The target was an acetyltransferase from a viral metagenome.

Target sequence: MVIMQEVNWDKLRDGYTHFKLFHPTPEKLDHVVKWLVDGFLNLEDYERDPVKAWGIMKYYITPGKVHALYEIDDFKGLFGIVDIIPGYRASALLKLWGAEAWKPSLVKEADRLIRDYMDEFKLRRLSTETADRRVERMAKMVGFKTEGACKNAFMWNGKLYNKMCMSITRGH

Starting binder sequence: MNLFMLKQLRKKVENGESVEVVLKLADNIISIFENHLEYAEIYDSKEEKEKVKKEFEEVLKEIKKILKEYVKKKKK

Backbone model:
């Protein structure tokens, strides 16, 4: 007999110091849209406009147990576990615009948050993608490993960059 | 109100962008505030709900002003 374990949402909601569930006020959403449109390697050229950036954010803020976005500290960034398929996989998002946001205490807590989601949803794979080598380094600090690069797979200001595909996997 | 998305709407109106582009961006700005009001109706105090309604009214007035300028430019 398989016992279905209910996800511990109280832990996931309240169990962190650096991460609070995202409260999508218009000013915060506007800030994220601006950062996506203006920021280095945040969106590809073909989607660097406010309409598409808002569509991306609207998708991830839609209520549901399979998308979770967190504000980092004093709105220094967003972290998300999204597109959760229980027993299988999810994707991770990291968006940082605040100074000193990727400090040791936050990194340790991000690692715990990731473990909690992989445990609670029995994930065998958590994946992320980035064209930004700085973001790749940050992802490695919480256990992501680069699986490969898609060459010339990200265009920003008319220049082509490689897109690194990264993951955390578990044997189950 | 000095939102990036309102500045972008003004820019697209100034550039004479298509009706589809202008109206879609205006609708998206409205959608952000509608989502915020819906969230406030469920989760926030009475005082916060009134603040959110006032903000929404202010942005609607600004969008209407911008769209009036768009219509004026298209008539030239």
């Amino acid at each position: 007999m398989v016992i279905m374990q209910e996800v511990n949402w109280d832990k996931l909601r309240d169990g962190y110091t650096h991460f609070k569930l995202f409260h999508p006020t218009p000013e915060k959403l506007d800030h994220v849209v601006k950062w996506l449109v203006d920021g280095f390697l945040n969106l590809e050229d073909y989607e660097r406009d406010p309409v598409k950036a808002w569509g991306i954010m609207k998708y991830y803020i839609t209520p549901g147990k399979v998308h979770a976005l967190y504000e980092i500290d004093d709105f220094k960034g967003l972290f998300g576990i999204v597109d959760i398929i229980p027993g299988y996989r999810a994707s991770a998002l990291l968006k940082l615009w605040g100074a000193e946001a990727w400090k040791p205490s936050l990194v340790k807590e991000a690692d715990r948050l990731i473990r909690d989601y992989m445990d609670e949803f029995k994930l065998r794979r958590l994946s992320t993608e980035t064209a930004d080598r700085r973001v790749e380094r940050m992802a490695k600090m919480v256990g992501f490993k680069t699986e490969g690069a898609c060459k010339n797979a990200f265009m920003w200001n008319g220049k082509l960059y490689n897109k690194m595909c990264m993951s955390i996997t578990r044997g189950h | 109100m000095n939102l990036f998305m309102l500045k972008q709407l003004r820019k697209k109106v100034e550039n004479g962008e298509s009706v589809e582009v202008v109206l879609k961006l205006a609708d998206n700005i409205i959608s952000i505030f509608e989502n915020h009001l819906e969230y406030a109706e469920i989760y926030d105090s009475k005082e916060e709900k009134e603040k959110v309604k006032k903000e929404f009214e202010e942005v609607l007035k600004e969008i209407k002003k911008i769209l009036k300028e768009y219509v004026k430019k298209k008539k030239k």

All structures and binding effects described here were predicted computationally, and none was measured in a laboratory.

## Variant 1: position 25

Leucine 25, which lay in the binder's second helix against target Val51, was mutated to tryptophan. With the starting design as the baseline, predicted affinity stayed about level, and the mutation was not retained.

The indole reached target Pro50 as well as Val51, and binder Ser31 gained a hydrogen bond to target Trp54. However, binder Phe4 lost its packing against target Val33 and Val37, so the gains and losses may have cancelled.

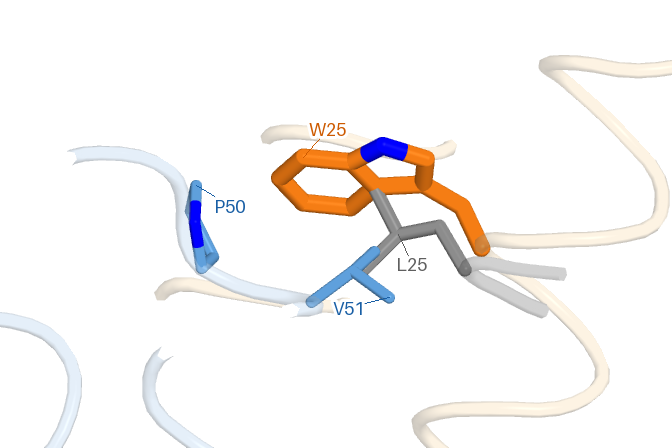
Leucine 25 to tryptophan beside target Pro50 and Val51, with the old side chain in gray, the new one in orange and target residues in blue. Throughout, dashed lines are the polar contacts of just the one model drawn; a bond that most other predictions lack is treated as absent in the text.

## Variant 2: position 33

Phenylalanine 33, in the binder's second helix, rested on target Pro26 and was changed to leucine. The variant's predicted grip on the target was looser than before, and it was set aside.

No reliable binding arrangement emerged. Aromatic faces stack well on proline rings, an interaction that leucine could probably not reproduce.

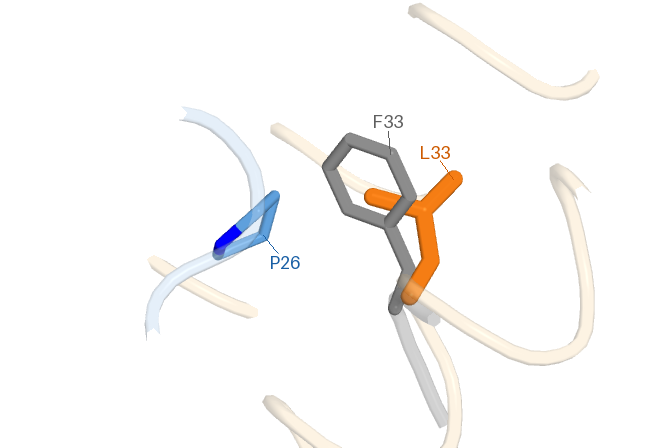
Phenylalanine 33 to leucine, shown with target Pro26.

## Variant 3: position 4

Phenylalanine 4, in the binder's first helix, was mutated to lysine. Its backbone had hydrogen-bonded to target Asp30, while its ring packed against target Val33, Lys34 and Val37. Computed affinity decreased relative to the running best, so phenylalanine stayed.

The complex could not be modelled with confidence. A flexible, charged side chain was presumably a poor cover for the two valines, and it may also have been repelled by target Lys34.

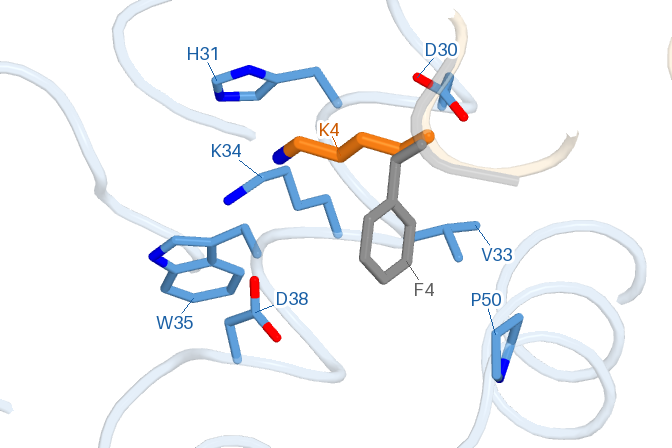
Phenylalanine 4 to lysine, laid onto the earlier design's pose, with target residues including Asp30, Val33, Lys34 and Pro50.

## Variant 4: position 14

Glutamate 14, in the binder's first helix, had no persistent contact with the target and was changed to lysine. The mutation appeared beneficial to predicted binding, and this variant became the running best.

Lys14 made no persistent contact either, so direct interactions did not explain the gain. The charge reversal might have acted through long-range electrostatics or through the binder's own fold.

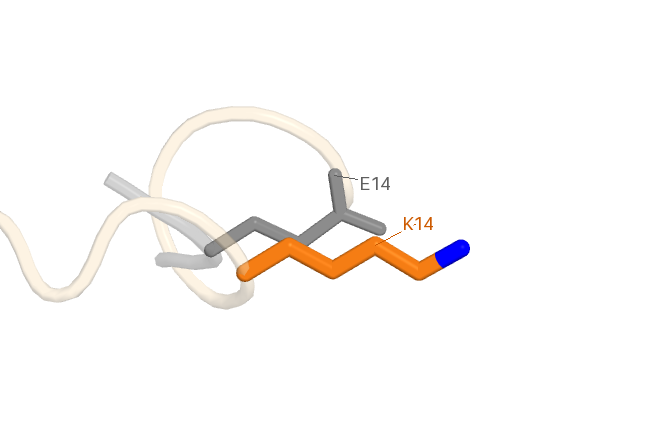
Glutamate 14 to lysine, with no target residue near enough to be drawn.

## Variant 5: position 33

Phenylalanine 33, the binder's contact with target Pro26, was mutated to tyrosine. Against the running best, this lowered predicted affinity and was not carried forward.

Tyr33 still lay on Pro26, but binder Phe4 lost a contact with target Pro50 that was present in the running best. The added hydroxyl may have been difficult to accommodate. Together with the leucine result, this suggested a preference for an aromatic ring without a polar tip.

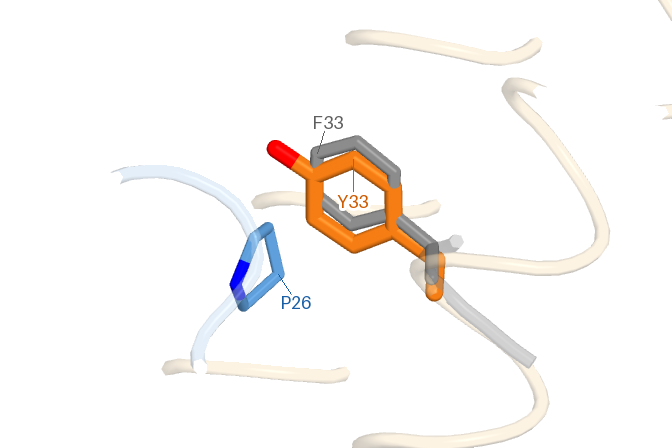
Phenylalanine 33 to tyrosine, shown with target Pro26.

## Variant 6: position 3

Leucine 3, in the binder's N-terminal loop, packed against target Asp30 and was changed to isoleucine. The modelled hold on the target was weaker than before, and leucine was kept.

The variant had no well-defined placement on the target. Isoleucine branches closer to the backbone than leucine, which may have disturbed the segment where the backbones of binder residues 4 and 5 hydrogen-bonded to Asp30.

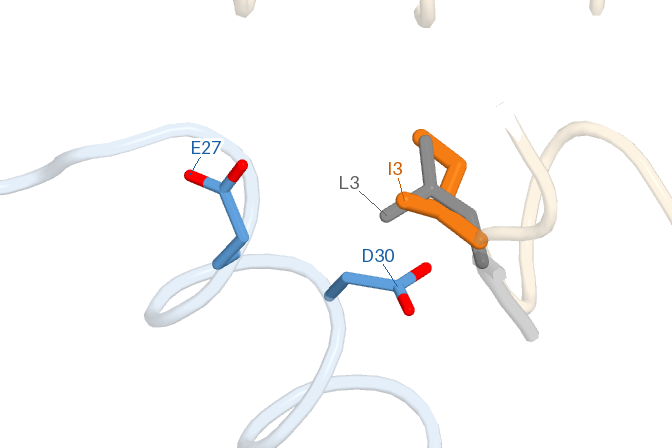
Leucine 3 to isoleucine, shown with target Glu27 and Asp30.

## Variant 7: position 36

Histidine 36, in the binder's second helix, lay against target Thr25 and Pro26 and was mutated to isoleucine. Predicted affinity fell sharply from that of the running best, and the variant was dropped.

No dependable model of the complex was obtained. The flat, partly polar imidazole probably fitted this junction between a target loop and helix in a way that a branched aliphatic group could not.

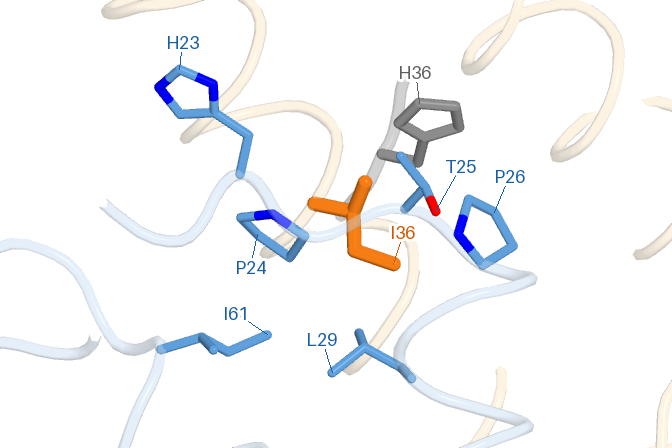
Histidine 36 to isoleucine, shown with target His23, Pro24, Thr25, Pro26, Leu29 and Ile61.

## Variant 8: position 25

Binder leucine 25, which packed against target Val51, was changed to threonine. The mutation appeared detrimental to computed binding and was not adopted.

Thr25 only grazed Val51. Since tryptophan had been tolerated, the position seemed to need a nonpolar side chain long enough to reach the target, and threonine was both shorter and more polar.

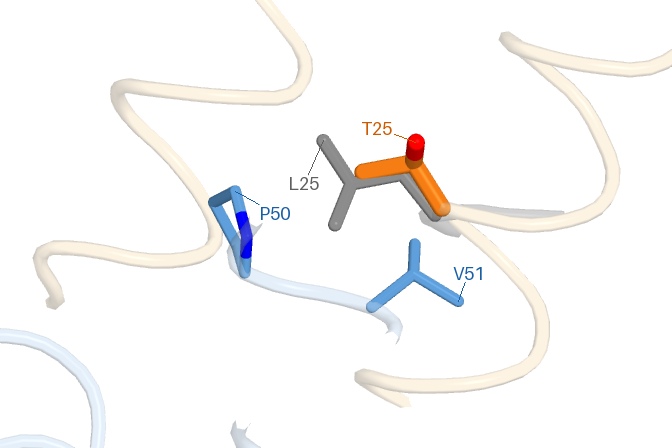
Leucine 25 to threonine, shown with target Pro50 and Val51.

## Variant 9: position 32

Isoleucine 32, in the binder's second helix, sat against target Pro26, Leu29 and Trp54 and was mutated to valine. With the running best as the baseline, this reduced expected affinity, and isoleucine remained.

Val32 kept Pro26 and Trp54 but no longer reached Leu29. The loss of a single carbon probably left this hydrophobic site underfilled.

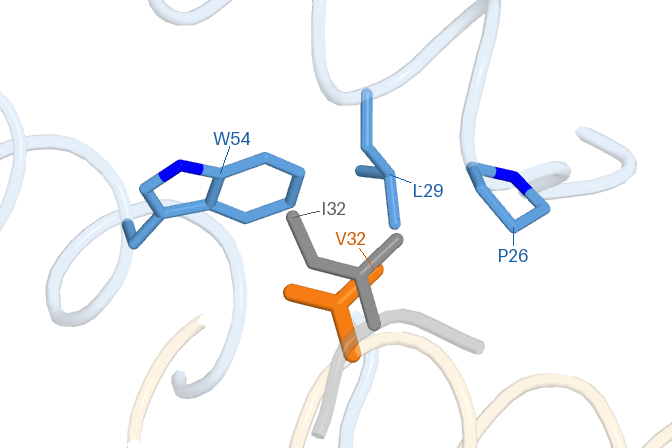
Isoleucine 32 to valine, shown with target Pro26, Leu29 and Trp54.

## Variant 10: position 1

Methionine 1, at the binder's N-terminus, had no lasting target contact and was changed to arginine. The predicted grip was no tighter or looser than before, and the running best was unchanged.

Arg1 merely brushed target Glu27. The charges were complementary, but a fleeting encounter at an exposed chain end was likely worth little.

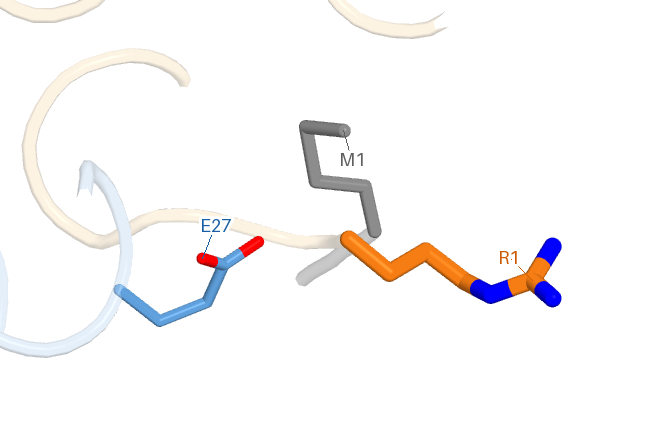
Methionine 1 to arginine, shown with target Glu27.

## Variant 11: position 36

Binder histidine 36, in contact with target Thr25 and Pro26, was mutated to lysine. Computed affinity decreased greatly with the running best as reference, and histidine was retained.

The binder's placement was again uncertain. Neither a hydrophobic nor a positively charged replacement had served, suggesting that the compact ring of histidine was what suited this site.

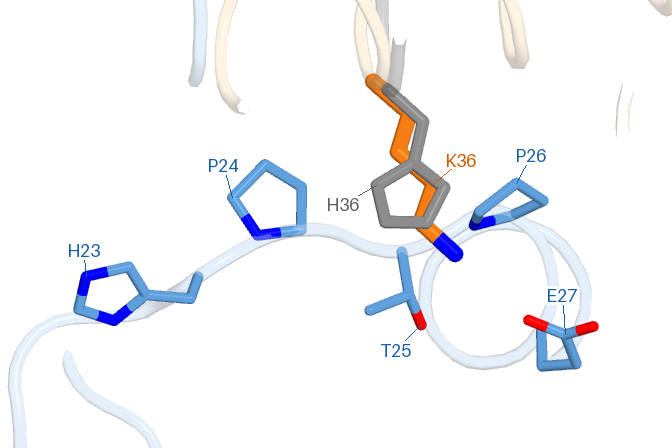
Histidine 36 to lysine, shown with target His23, Pro24, Thr25, Pro26 and Glu27.

## Variant 12: position 4

Binder phenylalanine 4 was changed to tryptophan. In the running best it packed against target Val33, Lys34, Val37 and Pro50, with its backbone hydrogen-bonded to Asp30. The mutation appeared strongly beneficial to predicted binding, and the variant, which also carried Lys14, became the running best.

Trp4 kept the same partners, and its larger ring probably covered them more completely. Nearby, binder Leu25 moved from target Val51 to Pro50, and binder Asn28 gained a hydrogen bond to the Pro50 backbone. Binder Met5 now packed against target Asp30, while the packing of binder Gln8 and Lys24 against the target was lost.

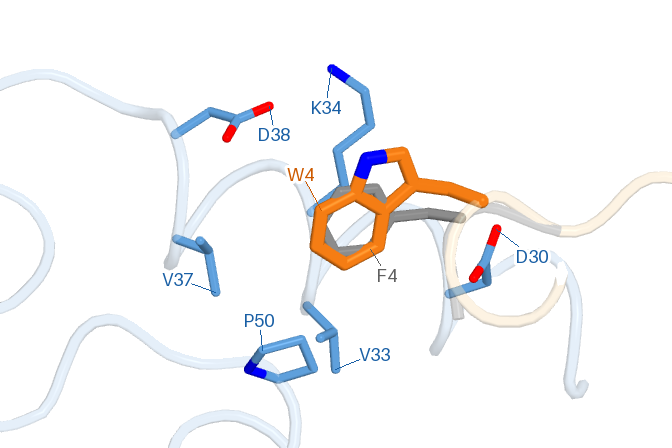
Phenylalanine 4 to tryptophan, shown with target Asp30, Val33, Lys34, Val37, Asp38 and Pro50.

## Variant 13: position 40

Alanine 40, in the binder's second helix, made no regular contact with the target and was mutated to aspartate. This left predicted affinity near the baseline of the running best, and it was not carried forward.

Asp40 also stayed clear of the target, although the binder shifted. Binder Trp4 exchanged target Pro50 for packing against Asp30 and Trp54, binder Leu3 reached target Pro26, and binder Met5 lost its packing on Asp30 and Val33. These changes may have offset one another.

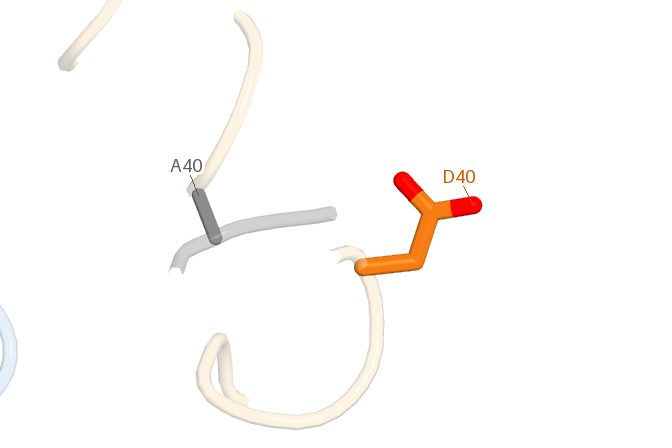
Alanine 40 to aspartate, with the old binder laid onto the new pose and no target residue near enough to be drawn.

## Variant 14: position 32

Binder isoleucine 32, nestled against target Pro26, Leu29 and Trp54, was changed to phenylalanine. The variant's modelled grip was looser than before, and it was set aside.

Phe32 kept those partners and added target Asp30 and Val33, but binder Met5 lost its packing on Asp30 and binder Asn35 lost target Trp54. The ring may have crowded the interface despite touching more of it. As valine had also fared worse, the site seemed to select for isoleucine's size and shape.

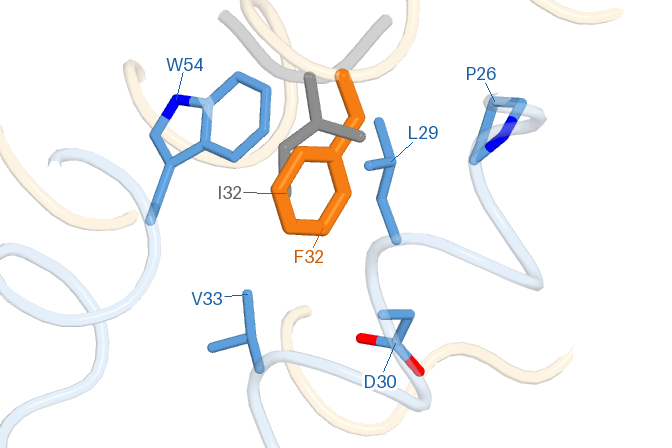
Isoleucine 32 to phenylalanine, shown with target Pro26, Leu29, Asp30, Val33 and Trp54.

## Variant 15: position 28

Asparagine 28, in the binder's second helix, was mutated to alanine. It had hydrogen-bonded to the backbone of target Pro50 and packed against target Val51 and Trp54. Predicted affinity increased, and this variant, with Trp4 and Lys14 retained, became the running best.

Ala28 touched only Val51. Binder Leu25 regained its contact with Val51, while binder Met5 lost its packing on target Asp30. The hydrogen bond may not have repaid the cost of burying a polar amide on a nonpolar surface, and alanine's greater helix propensity could also have helped.

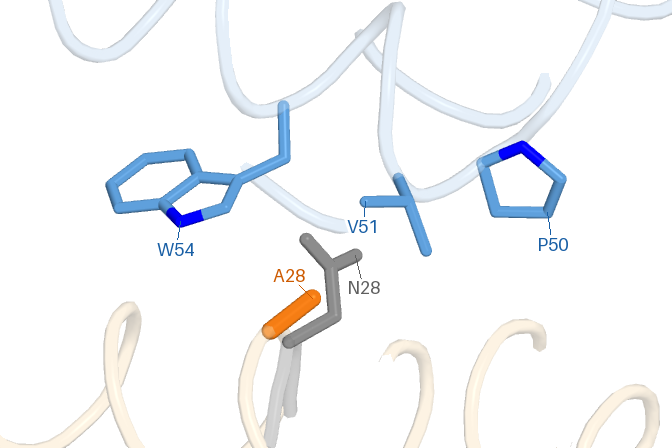
Asparagine 28 to alanine, shown with target Pro50, Val51 and Trp54.

## Variant 16: position 24

Lysine 24, in the binder's second helix, by now only skimmed target Val51 and was changed to glutamine. The mutation appeared inconsequential for computed binding and was not adopted.

Gln24 made the same marginal contact, suggesting that neither side chain contributed much at this edge of the interface.

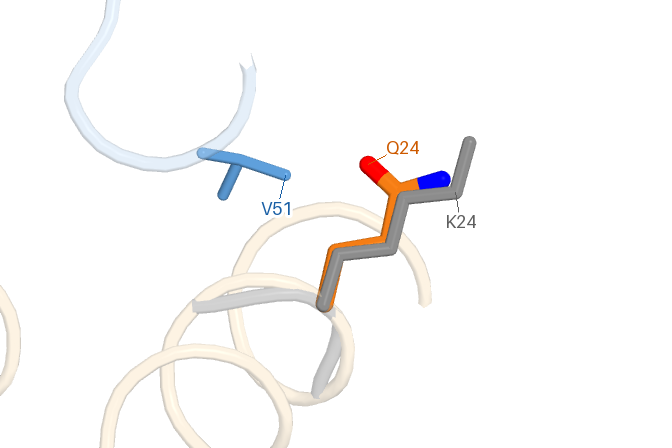
Lysine 24 to glutamine, shown with target Val51.

## Variant 17: position 4

Binder tryptophan 4, which covered target Val33, Lys34, Val37 and Pro50 and hydrogen-bonded to Asp30 through its backbone, was mutated to glutamate. Against the running best, this lowered predicted affinity, so tryptophan stayed.

Glu4 kept the backbone hydrogen bond but packed only against Lys34, and binder Leu25 lost target Pro50. A charge complementary to Lys34 apparently could not replace the hydrophobic coverage, consistent with the earlier lysine result.

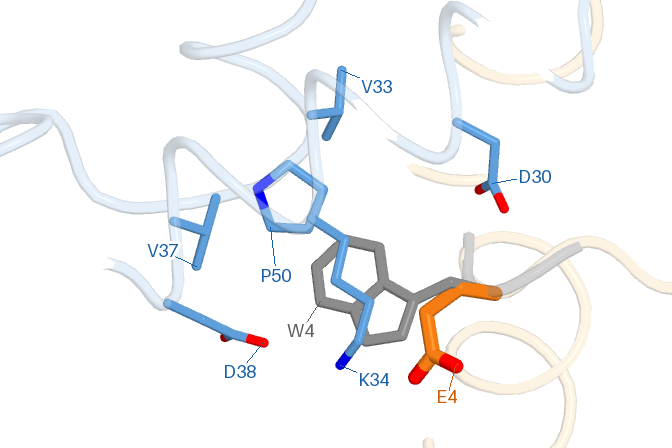
Tryptophan 4 to glutamate, shown with target Asp30, Val33, Lys34, Val37, Asp38 and Pro50.

## Final design and target preferences

The best design overall combined phenylalanine 4 to tryptophan, glutamate 14 to lysine and asparagine 28 to alanine. It was predicted to bind far better than the starting design, and its interface was modelled with confidence.

Final binder sequence: MNLWMLKQLRKKVKNGESVEVVLKLADAIISIFENHLEYAEIYDSKEEKEKVKKEFEEVLKEIKKILKEYVKKKKK

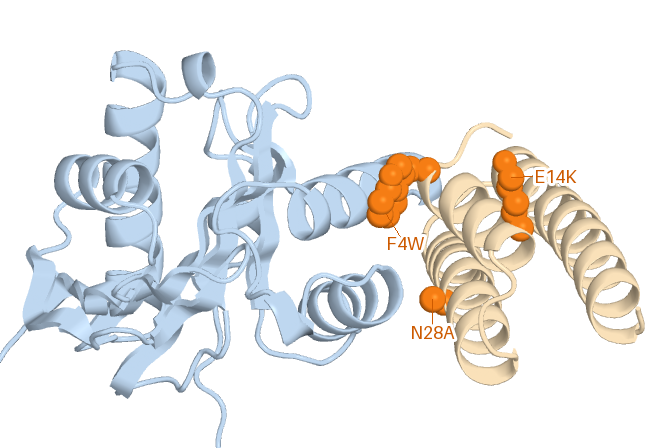
The final complex, with the target in pale blue, the binder in pale orange and side chains that differ from the start as orange spheres.

The predictions favored a large aromatic side chain at binder position 4, with tryptophan the best of those tried, covering target Val33, Lys34, Val37 and Pro50. Beside it, the backbones of binder residues 4 and 5 hydrogen-bonded to target Asp30, and leucine was preferred to isoleucine at position 3.

Along the binder's second helix, they favored a sizeable nonpolar residue at position 25 against target Pro50 and Val51, and a small alanine at position 28 against Val51. Position 32 was best served by isoleucine, set among target Pro26, Leu29 and Trp54. Target Pro26 was also met by the rings of binder Phe33 and His36, and replacing the histidine caused the largest predicted losses. Away from the interface, lysine was favored over glutamate at position 14, for reasons the contacts did not reveal.

The predictions argued against either charge at binder position 4, a short polar residue at 25, a smaller or bulkier residue at 32, leucine or tyrosine at 33, and the loss of the ring at 36. The mutations tried at peripheral positions 1, 24 and 40 made little difference. Overall, close-fitting nonpolar and ring contacts were favored, and an extra contact or hydrogen bond did not by itself ensure stronger predicted binding.